# A helical minibinder against a YgiT-type zinc finger protein

The surface covered by the binder has two main parts: the cysteine-bearing loop at the target's N terminus, and a largely nonpolar patch where a strand runs into a helix. The target is a YgiT-type zinc finger protein from a Chloroflexota bacterium, possibly one domain of it, and the binder has 68 residues. None of these binders has been made or assayed, so all structures and binding effects are predictions.

Target sequence: MKCGIPGCAGEYEERHIVHTLWHEDHIVVMDHVPAELCSECGDVLLKPQTLQHIEYLLKTGHKPVGTAPLYEYTPPFQD

Starting binder: MNILSDEDLVNSAVYQLAEAAEEGSSEDFRRFVERAIEIIERFARRDPERARRFALKVLREIRRFLDD

Predicted starting complex, target first:
């Protein structure tokens, strides 16, 4: 499948990505998500079955398999 | 209540358009264009910059389909 971004001559290939999303005021990180990724420009598409499975996992409320630190970017000191 | 993010819905809709264009299915392509228009209209008031970017992706797929 050829990339749909104007000016890009790349192709989408399936890669497993770390996908982040907002769900009910929480950041959710989902590892190993199959996505169609263009290696030339980085554009990402999702197959309908992947989207349905993401929805299923969010609805079932399974406990997280891990945690990740969340940092705030603080601006450099300027005074 | 919609669990899926707007960006995920867009990226899946664009995938379906591109797949229908590759298969040469005019009826499926038309149906997915209509679906994409509905999604764009839903964004337009809330996030017009994202609606513009999504619309450009959809137009790109339409052009590819028309060019064979």
């Amino acid at each position: 499948m050829k990339c749909g971004i104007p000016g890009c001559a790349g192709e989408y290939e399936e890669r497993h990505i770390v996908h982040t999303l907002w769900h009910e005021d929480h950041i959710v990180v989902m590892d190993h998500v199959p996505a169609e990724l263009c290696s030339e420009c980085g554009d990402v598409l999702l197959k309908p079955q992947t989207l349905q499975h993401i929805e299923y996992l969010l609805k079932t409320g399974h406990k997280p398999v891990g945690t990740a630190p969340l940092y705030e970017y603080t601006p450099p000191f300027q005074d | 209540m919609n669990i899926l993010s707007d960006e995920d819905l867009v990226n899946s809709a664009v995938y379906q358009l591109a797949e229908a264009a590759e298969e040469g299915s005019s009826e499926d392509f038309r149906r997915f264009v209509e679906r994409a228009i509905e999604i764009i209209e839903r964004f337009a008031r809330r996030d017009p910059e994202r609606a513009r970017r999504f619309a450009l992706k959809v137009l790109r797929e339409i052009r590819r389909f028309l060019d064979d």

Binder Leu4, in a loop, rests on the target's helix. The binder's first helix lies across target Leu45 to Pro48 and reaches target Met1, while its third helix faces the N-terminal loop. Each mutant is made from, and compared with, the best design so far.

## The target's helix and the edges of the site

With Leu4→Ala, Glu22→Pro, Glu61→Lys and Arg64→Lys, the binder's predicted hold loosens. No reliable pose emerges. Alanine probably forfeits leucine's packing on target Leu51, Ile54 and Glu55, and proline may disturb the first helix, but their effects cannot be separated.

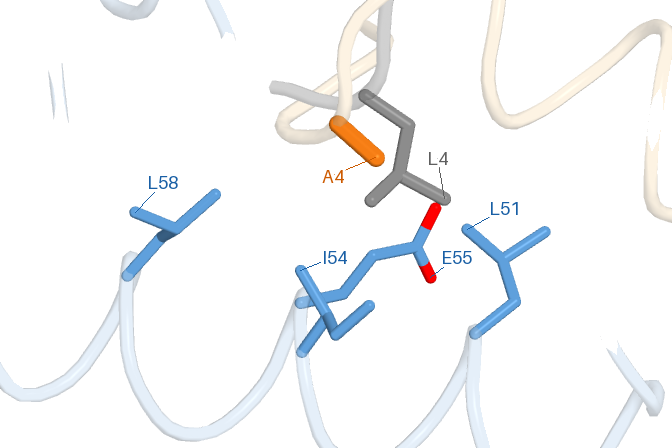
Binder Leu4→Ala beside target Leu51, Ile54, Glu55 and Leu58, with the old side chain gray, the new one orange and target residues blue. Dashes in these pictures mark polar contacts in a single prediction; the text follows the consensus of the predictions, so the two can differ.

Modelling places Asn11→Arg, Ala18→Leu, Glu61→Arg and Arg64→Glu about level with the starting design. Arg11 trades a hydrogen bond to the backbone of target Val44 for wider packing, and Leu18 reaches beyond target Met1 to Gly4 and Tyr12. Glu64 loses arginine's bond to target Lys2, so gains and losses may cancel.

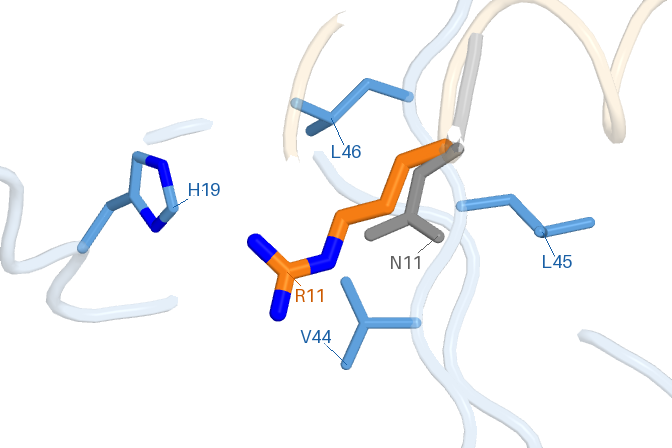
Binder Asn11→Arg beside target His19, Val44, Leu45 and Leu46.

Predicted engagement of the target by the mutant carrying Leu4→Phe, Asp8→Glu, Glu19→Asp and Arg64→Gln wanes. Its placement is uncertain, leaving no contacts to interpret. The changes alter the partners of target Leu51, His19 and Lys2 at once, so none can be singled out.

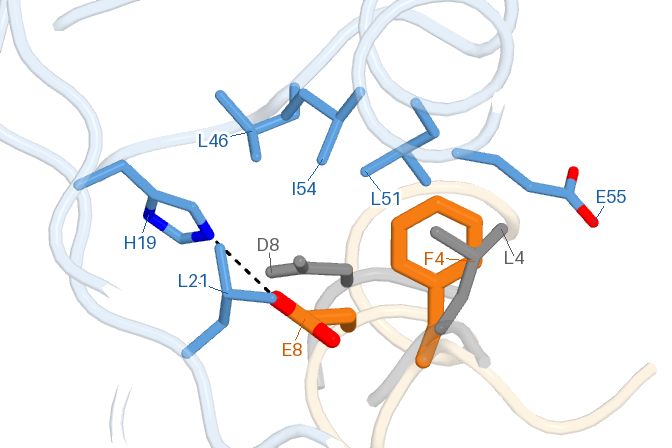
Binder Leu4→Phe and Asp8→Glu beside target His19, Leu21, Leu46, Leu51, Ile54 and Glu55.

Here Ser12→Phe and Glu19→Lys are examined. Computed binding is diminished, again without a dependable pose. Binder Ser12 lies close enough to hydrogen-bond to the backbone of target Leu46, so an aromatic ring may not fit.

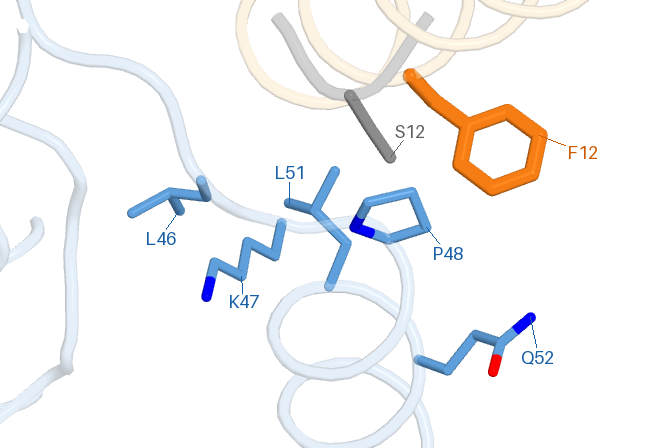
Binder Ser12→Phe beside target Leu46, Lys47, Pro48 and Leu51.

Once Glu19→Ile and Arg60→Ile are introduced, the binder is expected to bind about as before. Ile19 has no stable contact. Ile60 gives up a bond to the backbone of target Gly4 but packs on Pro6, while binder Arg64 gains a bond to target Cys3, perhaps compensating.

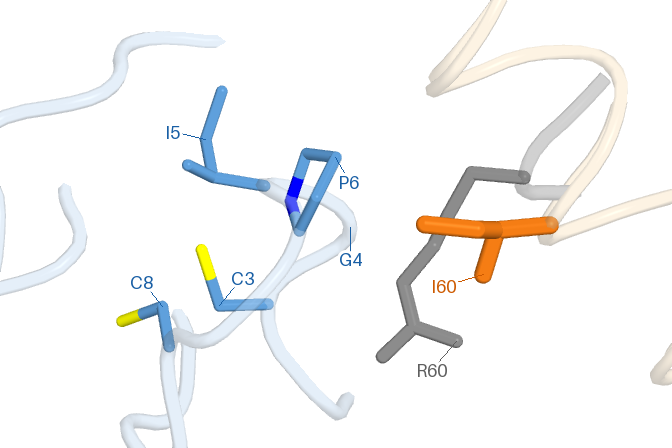
Binder Arg60→Ile beside target Cys3, Gly4, Ile5, Pro6 and Cys8.

With Leu4→Phe, Val14→Ile, Phe32→Tyr and Asp67→Asn, the modelled hold tightens, and all four are carried forward. Phe4 keeps leucine's partners on the target's helix, and Ile14 stays on target Leu45; the other two lie off the interface. Larger nonpolar side chains may fill these sites better, although binder Arg60 also gains a bond to the backbone of target Cys8. Phe4 is evidently compatible with the site, despite its earlier appearance in an unplaced mutant.

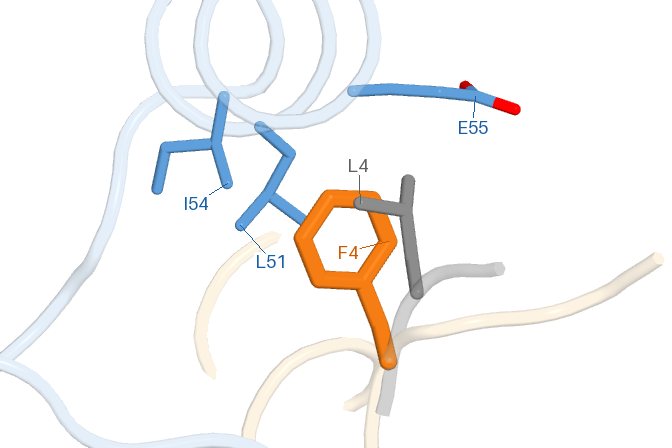
Binder Leu4→Phe beside target Leu51, Ile54 and Glu55.

## The patch around Pro48 and the N-terminal loop

The calculation puts Ser12→Ala with Arg60→Lys above the best design so far, and both are kept. Ala12 loses serine's hydrogen bond and shifts its packing from target Leu51 to Pro48. Lys60 retains the bonds that arginine now makes to the backbone of target Cys3, Ile5 and Cys8. Its compact ammonium group plausibly suits a loop lined with carbonyl oxygens, but either change could account for the gain.

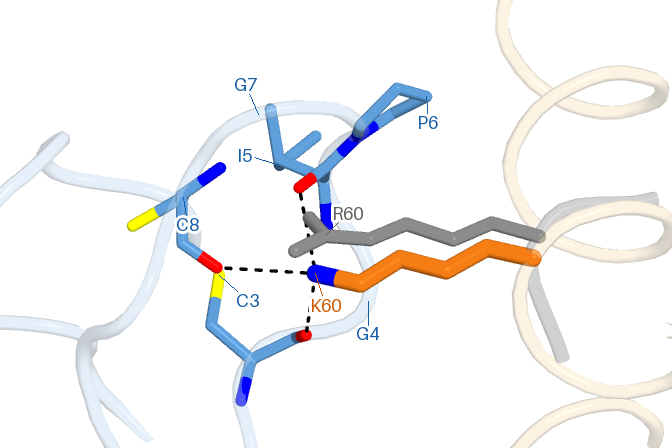
Binder Arg60→Lys beside the target loop from Cys3 to Cys8.

Engagement by the Ala12→Val, Glu41→Arg mutant intensifies in the model, and it becomes the best design so far. Whereas alanine touches only target Pro48, valine packs on Leu46, Lys47, Pro48 and Leu51. Binder position 41 makes no lasting contact, so valine's filling of this nonpolar hollow is the likelier cause.

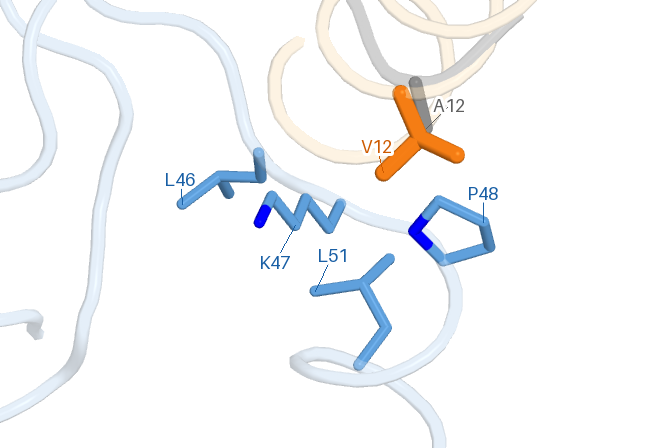
Binder Ala12→Val beside target Leu46, Lys47, Pro48 and Leu51.

The next mutant combines Glu19→Arg and Asp68→Gln. Predicted binding is enhanced, and both are retained. Arg19 packs on target Met1, which glutamate only grazes, while Gln68 stays clear of the target. Both changes also make the binder less negative, which may help against a target rich in acidic residues.

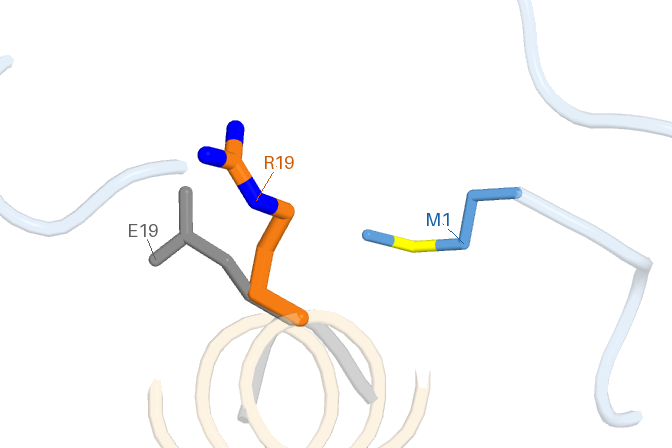
Binder Glu19→Arg beside target Met1.

Once Val12→Ser and Arg64→Ile are in place, the binder is predicted to bind far more loosely. Serine recovers its bond to target Leu46 but loses the packing on Lys47 and Pro48, and isoleucine cannot replace arginine's bond to the backbone of target Cys3. The recovered bond appears to be poor compensation.

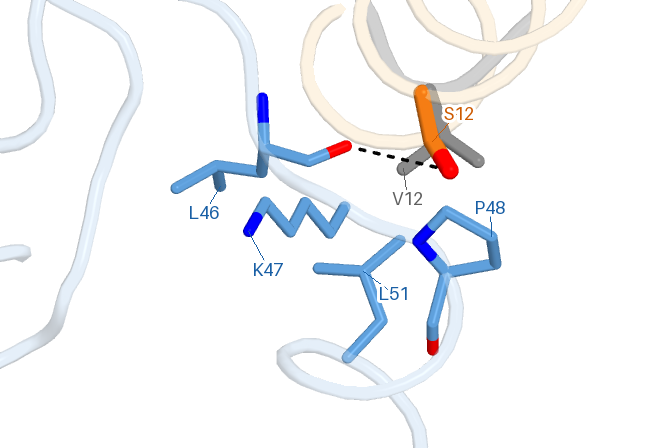
Binder Val12→Ser beside target Leu46, Lys47, Pro48 and Leu51.

With Arg53→Phe and Leu56→Gly, the computed hold is essentially unchanged, and neither is kept. Phe53 adds packing on target Ile5, while position 56 only brushes target Pro6 before and after. Binder Asp8 and Tyr15 lose contact with target Leu46, possibly offsetting any gain.

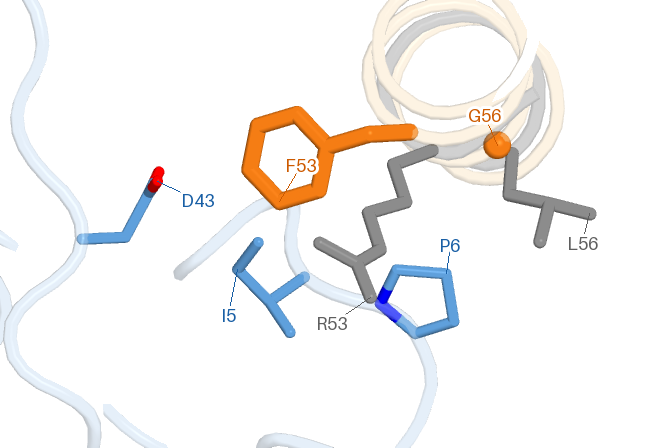
Binder Arg53→Phe and Leu56→Gly beside target Ile5, Pro6 and Asp43.

Prediction ranks Asn11→Ser, Arg19→Lys, Phe43→Leu and Lys60→Arg below the best design so far. Ser11 exchanges packing on target Leu45 for a backbone bond to Leu46. Lys19 still touches target Met1, Leu43 lies off the interface, and Arg60 keeps lysine's bonds. These contacts do not clearly explain the loss.

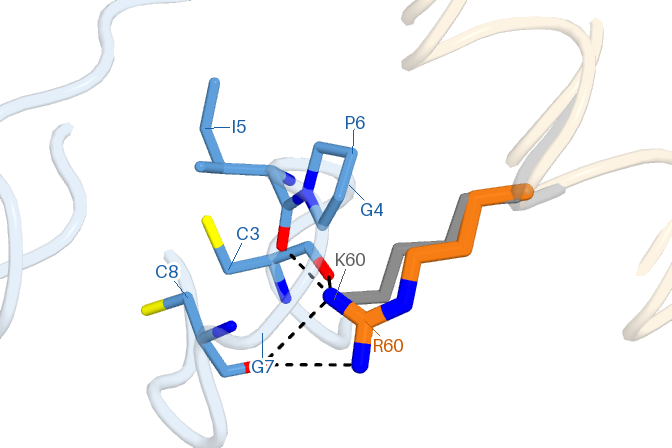
Binder Lys60→Arg beside the target loop from Cys3 to Cys8.

Modelled engagement by the Asn11→Ser, Val12→Ala mutant wanes sharply. Ser11 makes the same exchange as before, and Ala12 retreats to target Pro48 alone. Since the preceding mutant has Ser11 with valine and loses less, the emptied hollow is probably a major cause.

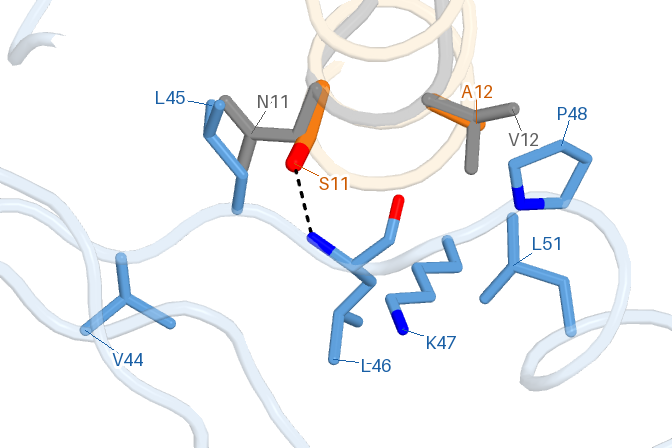
Binder Val12→Ala and Asn11→Ser beside the target stretch from Val44 to Pro48, and Leu51.

## Asp43 and the contacts to either side

Here Lys57→Gly is paired with Lys60→Arg. Expected binding is greatly diminished. Glycine removes a salt bridge to target Asp43 and packing on Gly4 and Ile5, and binder positions 60 and 64 both lose their bonds to the loop. Arg60 makes those bonds when Lys57 is present, suggesting that Lys57 helps seat the third helix.

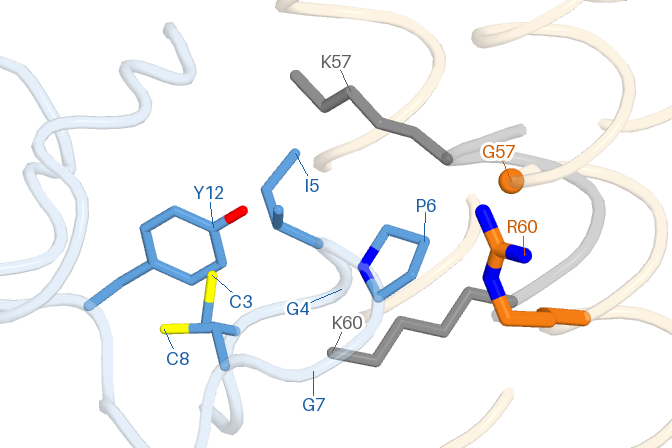
Binder Lys60→Arg and Lys57→Gly beside target Cys3 to Cys8 and Tyr12.

Once Lys57→Ile and Arg64→Val are made, the binder binds more loosely in the model. Ile57 preserves the packing on target Gly4 and Ile5 but cannot pair with Asp43, and Val64 loses the bond to target Cys3. Nonpolar contact alone seems insufficient along this loop.

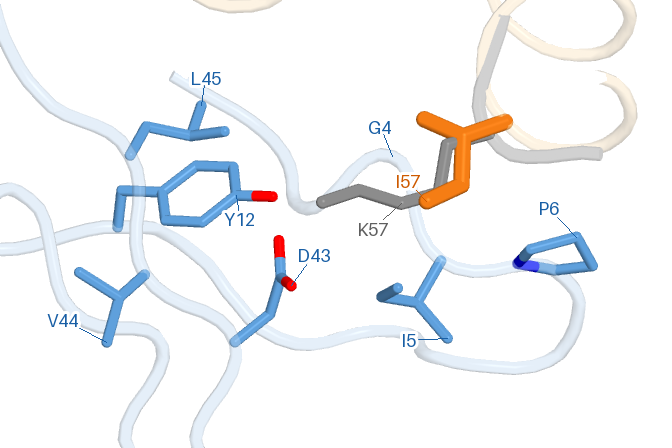
Binder Lys57→Ile beside target Gly4, Ile5, Pro6 and Asp43.

With Phe4→Met and Val12→Gln, the predicted hold loosens greatly. The binder has no trustworthy pose. Both replaced residues pack on target Leu51, with Phe4 now also reaching Leu21. Flexible methionine may cover this surface less well, and glutamine is probably too long and polar for valine's hollow.

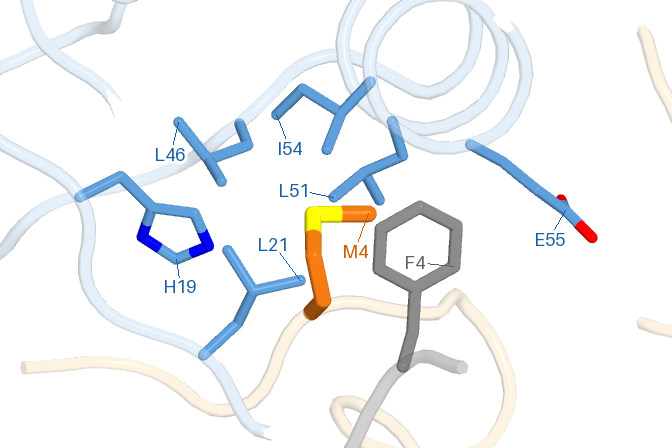
Binder Phe4→Met beside target Leu21, Leu51, Ile54 and Glu55.

Computation places Leu9→Glu, Ile14→Arg, Lys57→Trp and Lys60→Pro far below the best design so far. Glu9 loses a marginal contact with target Leu51. Arg14 forms a salt bridge with target Asp43, but Trp57 only skims target Ile5, and Pro60 and Arg64 make no bonds to the loop. Proline may also distort the third helix, and the new salt bridge does not rescue the mutant.

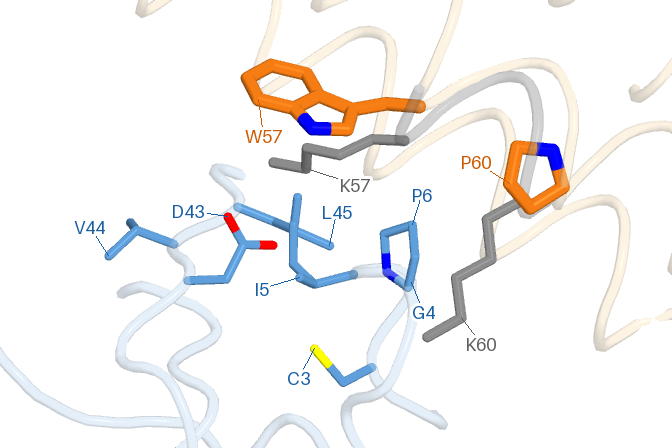
Binder Lys57→Trp and Lys60→Pro beside target Cys3 to Pro6 and Asp43 to Leu45.

Predicted engagement by the Gln16→Glu, Arg64→Pro mutant falls steeply. Glu16 still packs on target Pro48, whereas Pro64 loses the bond to target Cys3. Helix disruption is a plausible cause, though the added negative charge may contribute.

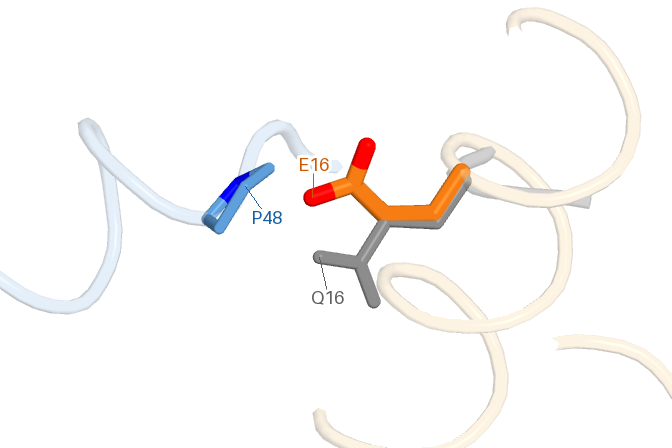
Binder Gln16→Glu beside target Pro48.

Here Asp8→Glu, Ile14→Leu, Arg19→Lys and Arg64→Ile are examined. Computed binding is diminished. Glu8 keeps the hydrogen bond to target His19 but leaves Leu46. Leu14 and Lys19 only graze target Leu45 and Met1, respectively, and Ile64 loses the bond to target Cys3. Several small losses probably add up.

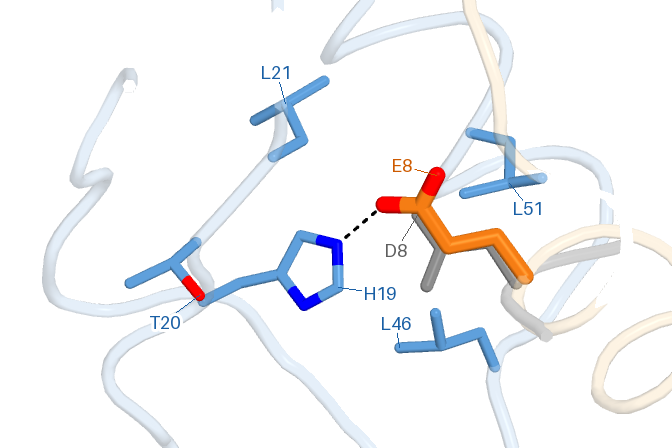
Binder Asp8→Glu beside target His19, Leu21, Leu46 and Leu51.

## What the target wants from a binder

The best design overall carries Leu4→Phe, Ser12→Val, Val14→Ile, Glu19→Arg, Phe32→Tyr, Glu41→Arg, Arg60→Lys, Asp67→Asn and Asp68→Gln. It is predicted to bind far better than the starting design, with a confidently modelled interface.

Final binder: MNIFSDEDLVNVAIYQLARAAEEGSSEDFRRYVERAIEIIRRFARRDPERARRFALKVLKEIRRFLNQ

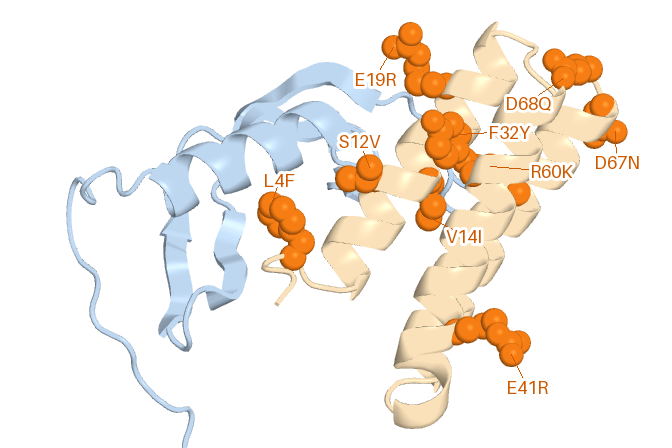
The final complex, with the target pale blue, the binder pale orange and side chains that differ from the start as orange spheres.

On the nonpolar patch, the predictions favor close, shape-matched packing. Binder position 12 gives the clearest signal, preferring valine against target Leu46 to Pro48 and Leu51. Phenylalanine suits binder position 4 and isoleucine position 14, although neither change is tested alone. Binder Asp8 bonds to target His19, and Tyr15, never varied, spans the surface from target Met1 to Pro48.

Along the N-terminal loop, the predictions favor long, positively charged side chains: binder Lys57 for target Asp43, Lys60 and Arg64 for the loop backbone, and Arg19 against target Met1. Replacements at positions 60 and 64 are tolerated in some early mutants, but every later mutant that alters 57, 60 or 64 fares worse. The predictions argue against shrinking Val12, replacing it with a polar or aromatic residue, removing the charge at position 57, or putting proline in the contacting helices.